The target is an IclR-ED domain-containing protein from Gandjariella thermophila, possibly a single domain of it. The site combines a helix, a neighbouring strand and nearby loops, and the binder is a nanobody.

Target sequence: MSFLTGNKRGLSNLYLKRKEAALFQEIPPINGYPAVIFDEYADQRSRGACSVAVGMSDTLILAVPVQGTPQTKDPCGIAQQAAGLIIENIKGGV

Starting nanobody: QVQLQESGGGLVQAGGSLRLSCAASGTTSGIIFMGWYRQAPGKERELVAGITNHGRTRYADSVKSRFTISRDNAKNTVYLQMNSLKPEDTAVYYCAALSIALRPTFYWGQGTQVTVSS

Predicted structure:
């Protein structure tokens, strides 16, 4: 049976897939929202790709994929920056 | 889809200036951020300067006061004026755009080399 733990703000379904996902990493909150690096099917960081999921509410996830090249050394850092910009845009129109 | 075209890179002596341009074309209505990242050999790609669709600017601490980003809204073009260049600014400079027209997507230009000789 599924087991839910803590306040994950919409990330609960991703945490349920934690053991079977190809990539799952907890990261510091982004603009105060809980966030993880997540890829269900493949770890693509060596190809310059990374996706960040941000729990915006109990029922809403913001997914932010970054697609680079093998020369893109920190695609996950870029995805985190992009997530912050999107959150600022939603909240303040900035 | 968004396409980004950089221009303005090159070789310059320390203390000199260059101006980079980046024009966005395609489905540009969802772009909320444009700017430049740079990557020196062996280093991570880092944000240099960016500007939001509402005109708010951001700068890396290492370039603040020396670089100025600006935007021509009519042409979907951003400019990076780079003054007082240092050898440490040597890198490939990539234009980037963040669009939310469909799903969040981060687009890259092909990069332009900036080389600052001492």
């Amino acid at each position: 049976m599924s087991f839910l733990t803590g306040n994950k703000r919409g990330l609960s379904n991703l945490y349920l897939k934690r053991k079977e996902a190809a990539l799952f990493q907890e990261i510091p909150p982004i603009n105060g929202y809980p966030a993880v690096i997540f890829d269900e099917y493949a770890d693509q960081r060596s190809r310059g790709a990374c996706s960040v999921a941000v729990g915006m509410s109990d029922t809403l996830i913001l997914a932010v994929p970054v697609q680079g090249t093998p020369q893109t050394k920190d695609p996950c850092g870029i995805a985190q920056q992009a997530a912050g910009l999107i959150i600022e845009n939603i909240k303040g129109g900035v | 889809q968004v396409q980004l075209q950089e221009s303005g890179g090159g070789l310059v002596q320390a203390g000199g200036s260059l101006r980079l341009s980046c024009a966005a074309s395609g489905t540009t209505s969802g772009i909320i951020f444009m700017g430049w990242y740079r990557q020196a050999p062996g280093k991570e790609r880092e944000l240099v300067a960016g500007i939001t669709n509402h005109g708010r600017t951001r700068y890396a601490d290492s370039v603040k006061s020396r670089f100025t980003i600006s935007r021509d809204n009519a042409k979907n073009t951003v400019y990076l004026q780079m003054n007082s260049l240092k050898p440490e600014d040597t890198a490939v400079y990539y234009c980037a755009a963040l669009s939310i027209a469909l799903r969040p997507t981060f687009y890259w230009g092909q990069g332009t080399q900036v080389t600052v000789s001492s």

Residues are numbered sequentially along each chain, not by an antibody scheme. All structures and binding effects here come from computation rather than experiment.

At the start, the binder's I32 and F33 in CDR1 and L98, I100, P104 and F106 in CDR3 cover a hydrophobic surface formed by target V64, V66, I78, A82, L85 and I86. In CDR2, R58 forms a salt bridge with target E88, while framework Y37 and Q39 hydrogen-bond to target Q81 and the Q71 backbone, respectively. Each design is made from the running best and compared with it, and its edits are carried forward only if it takes that place.

## Design 1: neighbours in CDR3

In T105->W/F106->V, a threonine that grazes target P65 grows, while a phenylalanine lying against target V66, I78 and A82 shrinks. The pair is predicted to strengthen binding and becomes the running best. W105 rests on P65 and Q67 of the target strand, and V106 only brushes P65, V66 and A82. The indole may add useful packing, or the valine may ease crowding; their effects are not separated.

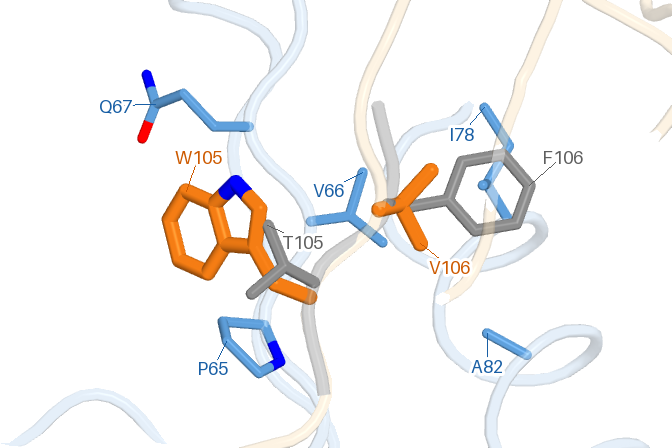
T105->W/F106->V, with old side chains in gray, new ones in orange, and target P65, V66, Q67, I78 and A82 in blue. Only one of the repeated predictions is pictured each time, with dashes for its possible hydrogen bonds; only those that persist from model to model count as bonds in the text.

## Design 2: charge and size

H54->Q/R56->D/L98->Y alters CDR2 and CDR3. In the running best, H54 contacts target G93, R56 pairs with target E88 and both packs against and hydrogen-bonds to V94, and L98 sits on target A82, L85 and I86. The combination is predicted to be very harmful, and no reliable binding arrangement emerges. Aspartate could repel E88, and tyrosine could be too bulky against the helix.

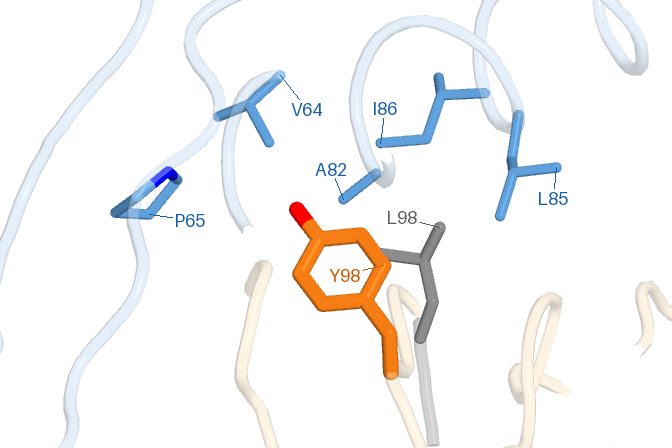
L98->Y beside target V64, P65, A82, L85 and I86.

## Design 3: histidine to arginine

H54->R replaces the CDR2 histidine that lies against target G93. It is predicted to boost binding, making this the running best. R54 itself only skims G93, but framework R45 gains a backbone-to-backbone hydrogen bond with target K73. The benefit may therefore come from how the whole nanobody settles, since the local contacts do not explain it.

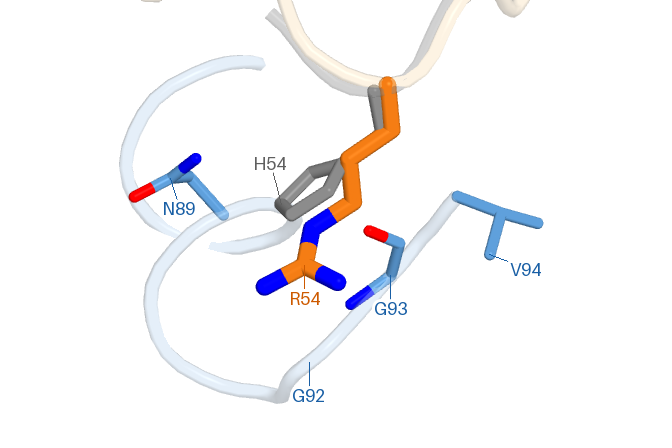
H54->R near target N89, G92, G93 and V94.

## Design 4: CDR3 hydrophobes

L98->M/W105->V changes the leucine on target A82, L85 and I86 and the tryptophan on target P65 and Q67. Binding is predicted to weaken sharply, and the nanobody cannot be placed with confidence. Both replacements are hydrophobic, which suggests that shape matters too: flexible methionine may fit the helix less well than branched leucine, and valine offers less surface than tryptophan.

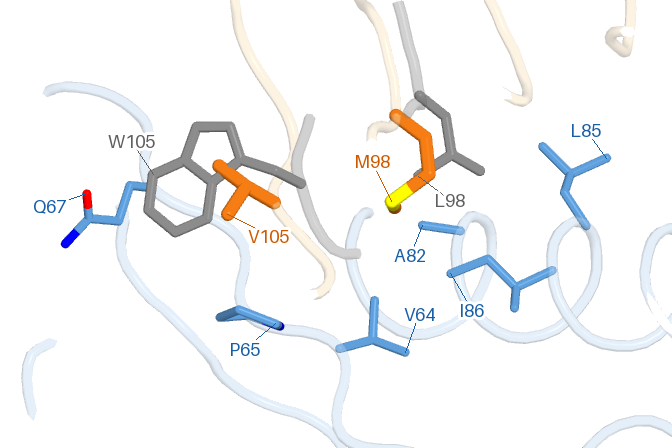
L98->M/W105->V with target V64, P65, Q67, A82, L85 and I86.

## Design 5: glycine at 103

R103->G removes a CDR3 side chain that makes only glancing contact with target P65. The edit is predicted to diminish binding greatly. G103 has no consistent partner, and the hydrogen bond between binder R45 and target K73 disappears. Arginine may support the loop's conformation, with effects reaching beyond its own contacts.

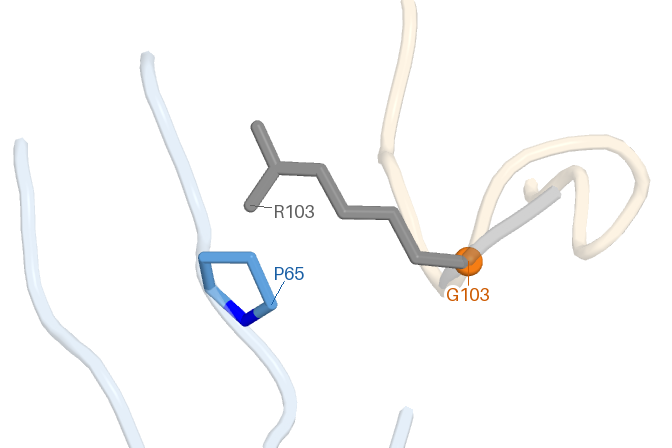
R103->G next to target P65.

## Design 6: CDR1 and CDR2

I32->L/R54->I/R56->N replaces the isoleucine on target I86 and N89, the arginine skimming target G93, and the arginine engaging target E88 and V94. Together these are predicted to be very harmful, leaving the complex without a dependable geometry. Asparagine cannot keep the salt bridge to E88, one plausible cause among the three edits.

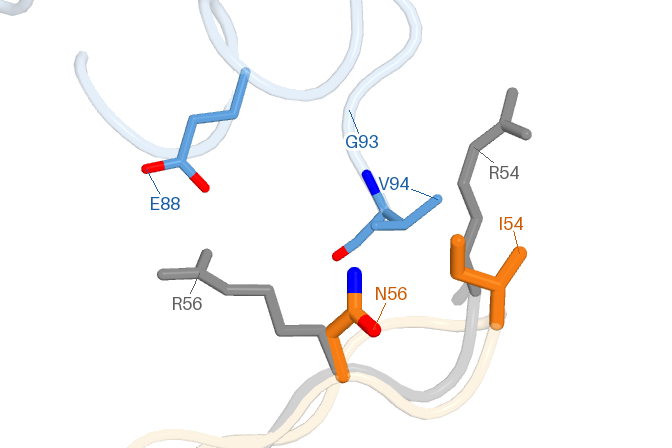
R54->I/R56->N overlaid on the earlier design's pose, with target E88, G93 and V94.

## Design 7: smaller CDR3 side chains

L98->G/I100->V trims two residues that meet target I86, with L98 also covering A82 and L85. This is predicted to weaken binding severely. No clear binding mode remains, probably because there is less hydrophobic surface to cover the helix; glycine may also loosen the loop.

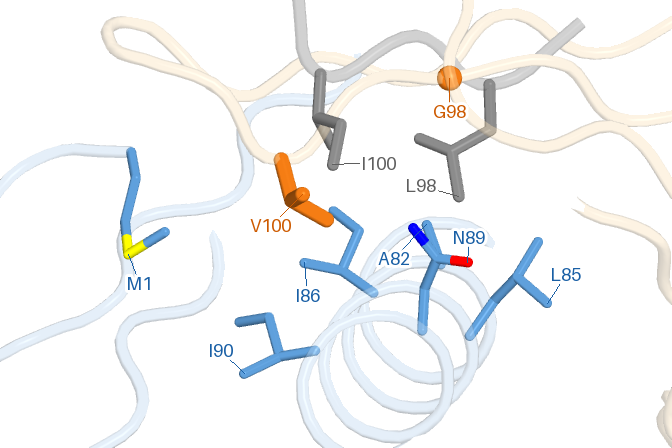
L98->G/I100->V with target A82, L85, I86, N89 and I90.

## Design 8: positions 32 and 103

I32->W/R103->I enlarges the CDR1 residue on target I86 and N89 and removes the CDR3 charge beside target P65. The predicted effect is very harmful, with the binder's placement uncertain. Tryptophan may crowd the helix, although design 5 suggests that losing R103 could be enough.

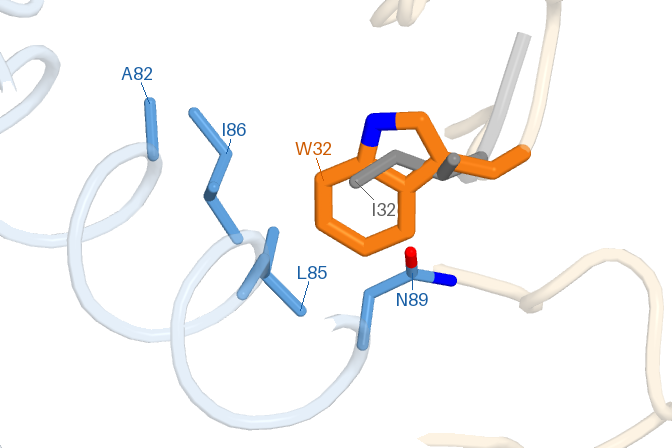
I32->W superimposed on the earlier design's pose, with target A82, L85, I86 and N89.

## Design 9: arginine to lysine

R58->K keeps the positive charge of a CDR2 residue that now only brushes target L85. It is predicted to be harmless, with binding about unchanged, and the running best stays. K58 packs against L85 and forms a salt bridge with target E88. That pairing may add little because binder R56 already engages E88 in the running best.

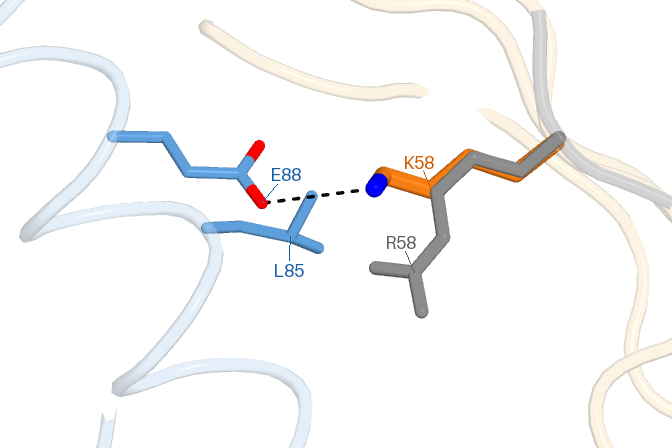
R58->K beside target L85 and E88.

## Design 10: all three loops

I32->L/R54->G/P104->S edits the isoleucine on target I86 and N89, the arginine near target G93, and the proline spanning target V64 and I86. The set is predicted to diminish binding greatly, and yields no convincing complex. Serine lacks proline's rigidity and nonpolar ring, and glycine adds further flexibility, so the loops may lose their shape.

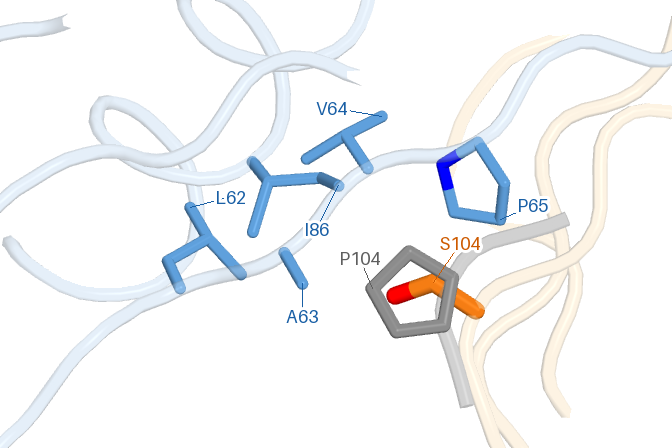
P104->S laid onto the earlier design's pose, with target L62, A63, V64, P65 and I86.

## Design 11: two small additions

F33->Y/V106->I adds a hydroxyl to the CDR1 ring on target L85 and a carbon to the CDR3 valine grazing target P65, V66 and A82. Binding is predicted to weaken markedly. With no trustworthy arrangement to inspect, contacts cannot show which addition is responsible.

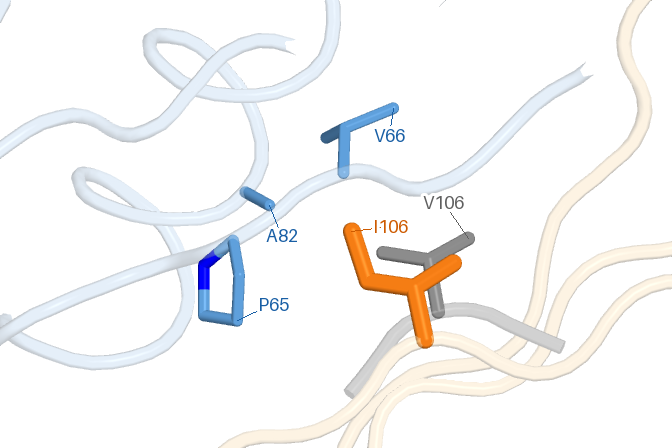
V106->I near target P65, V66 and A82.

## Design 12: tyrosine alone

F33->Y now changes only the ring that rests on target L85. By itself it is predicted to be very harmful. Y33 still meets L85, but framework Y37 leaves target I78, and R45 loses its packing with target T72 and its hydrogen bond to K73. Accommodating the hydroxyl may shift the whole nanobody, which could also account for design 11.

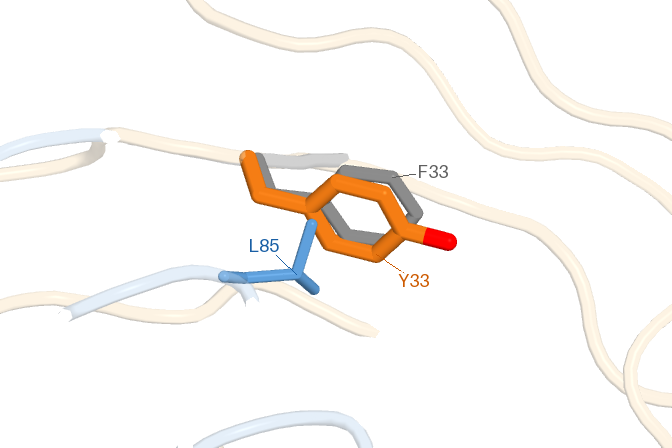
F33->Y against target L85.

## Design 13: threonine to serine

T52->S takes a methyl group from a CDR2 residue with no persistent target contact. This is predicted to diminish binding steeply, and the bound orientation becomes uncertain. Contacts offer no explanation, though threonine's branching may help organise CDR2.

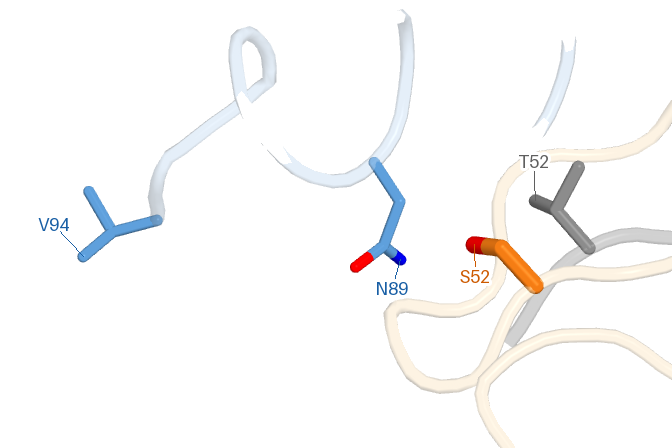
T52->S with target N89 and V94.

## Design 14: polar groups

I32->Y/R54->N/W105->N replaces the CDR1 contact with target I86 and N89, the light CDR2 contact with G93, and the CDR3 contact with P65 and Q67. The trio is predicted to be very harmful and gives no well-defined complex. A large ring at binder position 32 may fit poorly, but here, as in design 8, it is not tested alone.

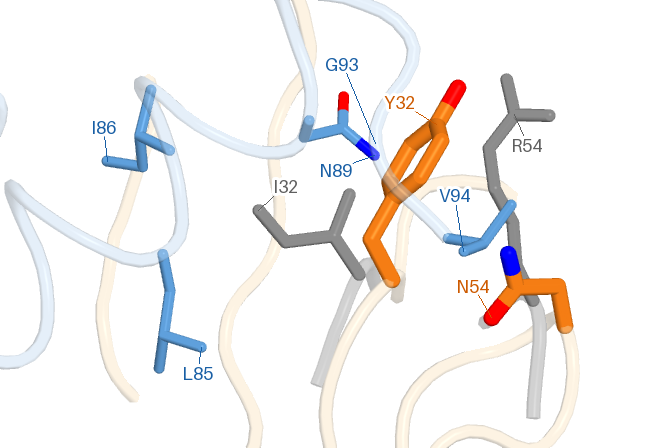
I32->Y/R54->N overlaid on the earlier design's pose, with target L85, I86, N89, G93 and V94.

## Design 15: proline to valine

P104->V exchanges the CDR3 proline on target V64 and I86 for a hydrophobe of similar size. It is predicted to weaken binding greatly, and no reliable placement is found. Since valine remains nonpolar, proline's ring shape or backbone restraint is probably what counts, consistent with design 10.

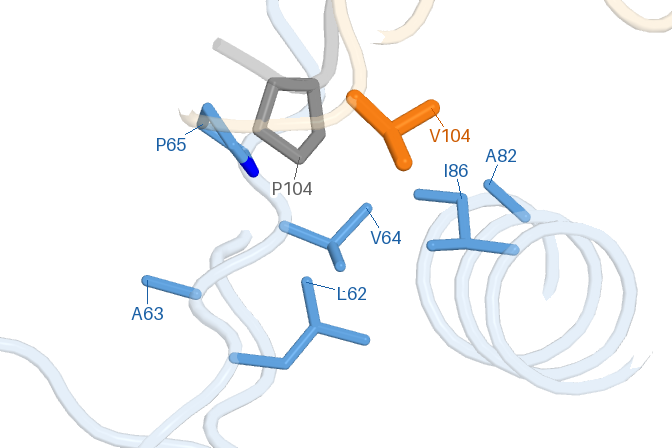
P104->V superimposed on the earlier design's pose, with target L62, A63, V64, P65, A82 and I86.

## Design 16: arginines to tyrosines

R56->Y/R103->Y replaces the CDR2 partner of target E88 and V94 and the CDR3 residue grazing target P65. The pair is predicted to be very harmful, with the binding mode unresolved. Losing the salt bridge, disturbing CDR3, or both could explain this.

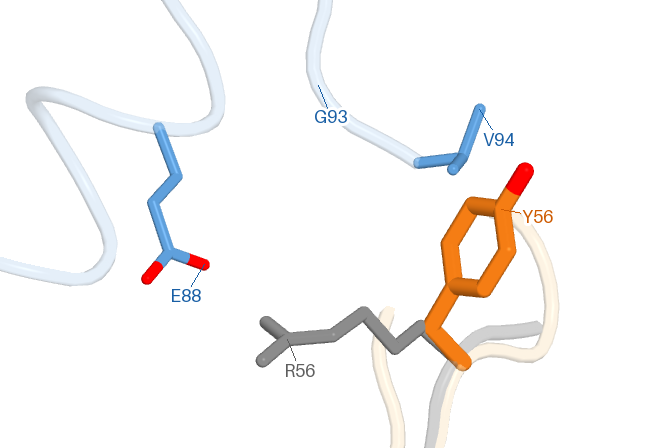
R56->Y laid onto the earlier design's pose, with target E88, G93 and V94.

## Design 17: positions 56, 58 and 100

R56->S/R58->Y/I100->N changes the CDR2 arginine on target E88 and V94, its neighbour brushing target L85, and the CDR3 isoleucine on target I86. These edits are predicted to diminish binding severely, and no credible arrangement results. Likely costs are the absence of a positive charge at either 56 or 58 and a polar amide facing hydrophobic I86.

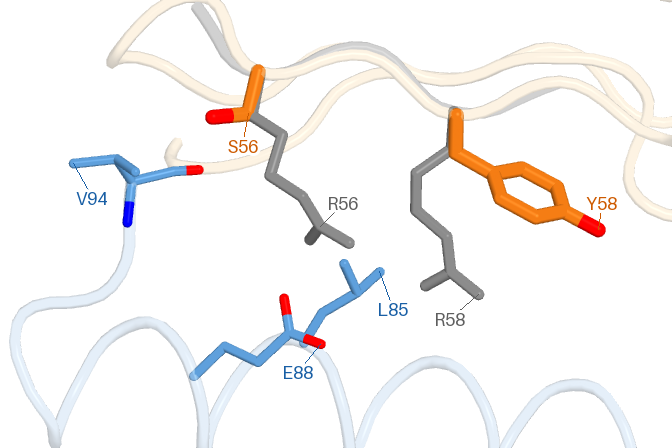
R56->S/R58->Y overlaid on the earlier design's pose, with target L85, E88 and V94.

## Design 18: lysine with CDR3 edits

R58->K/L102->G/W105->T alters the arginine brushing target L85, a leucine with no lasting target contact, and the tryptophan on target P65 and Q67. The combination is predicted to be helpful and becomes the running best. K58 packs against L85 and pairs with target E88. Neither G102 nor T105 holds a steady contact, and binder P104 loses its packing with target V64. Because R58->K alone is neutral, the CDR3 edits probably contribute, perhaps by letting the loop settle differently.

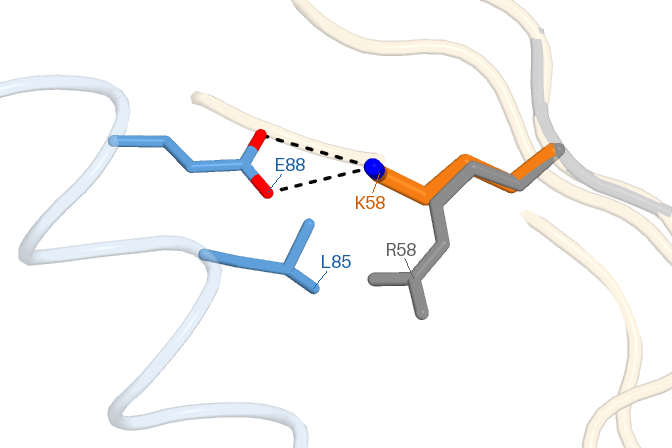
R58->K with target L85 and E88.

## What the target asks of a binder

Design 18 is the best overall and is predicted to bind far more strongly than the start, with a confidently modelled interface. It carries H54->R/R58->K/L102->G/F106->V, position 105 having returned to threonine.

Final nanobody: QVQLQESGGGLVQAGGSLRLSCAASGTTSGIIFMGWYRQAPGKERELVAGITNRGRTKYADSVKSRFTISRDNAKNTVYLQMNSLKPEDTAVYYCAALSIAGRPTVYWGQGTQVTVSS

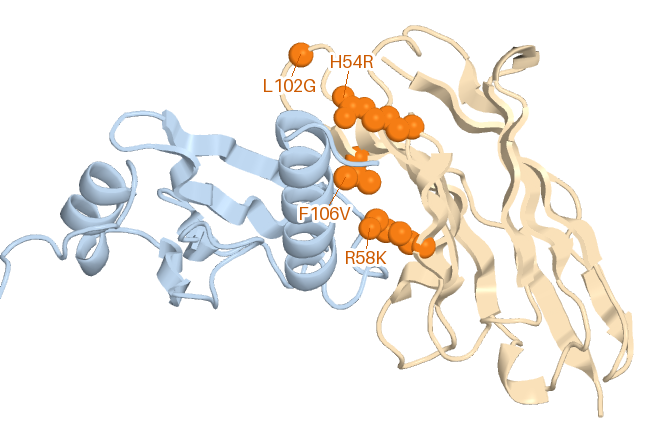
The whole final complex, with the target in pale blue, the binder in pale orange and side chains that differ from the start as orange spheres.

The predictions favor a closely fitted hydrophobic cover for target A82, L85 and I86: branched aliphatic side chains at binder I32, L98 and I100, phenylalanine at 33 and proline at 104. Single edits support the last two, whereas the aliphatic positions are changed only in combinations. The framework extends the interface, with Y37, R45 and W108 gathered on target I78, and with hydrogen bonds from Y37 to target Q81 and from Q39, R45 and W108 to the target backbone at Q71, K73 and Q67.

In CDR2 they favor long, positively charged side chains. K58 pairs with target E88, R54 now hydrogen-bonds to the backbone of target G92 and G93, and R54 and R56 lie against target V94. Small residues suffice at binder positions 102, 105 and 106, so a large side chain on the target strand appears dispensable.

The predictions disfavor adding polarity or changing shape over the hydrophobic helix face, as well as every tested combination that removes R56. They also favor keeping binder T52 and R103, which have little or no contact with the target yet may hold the loops in the shape it recognises.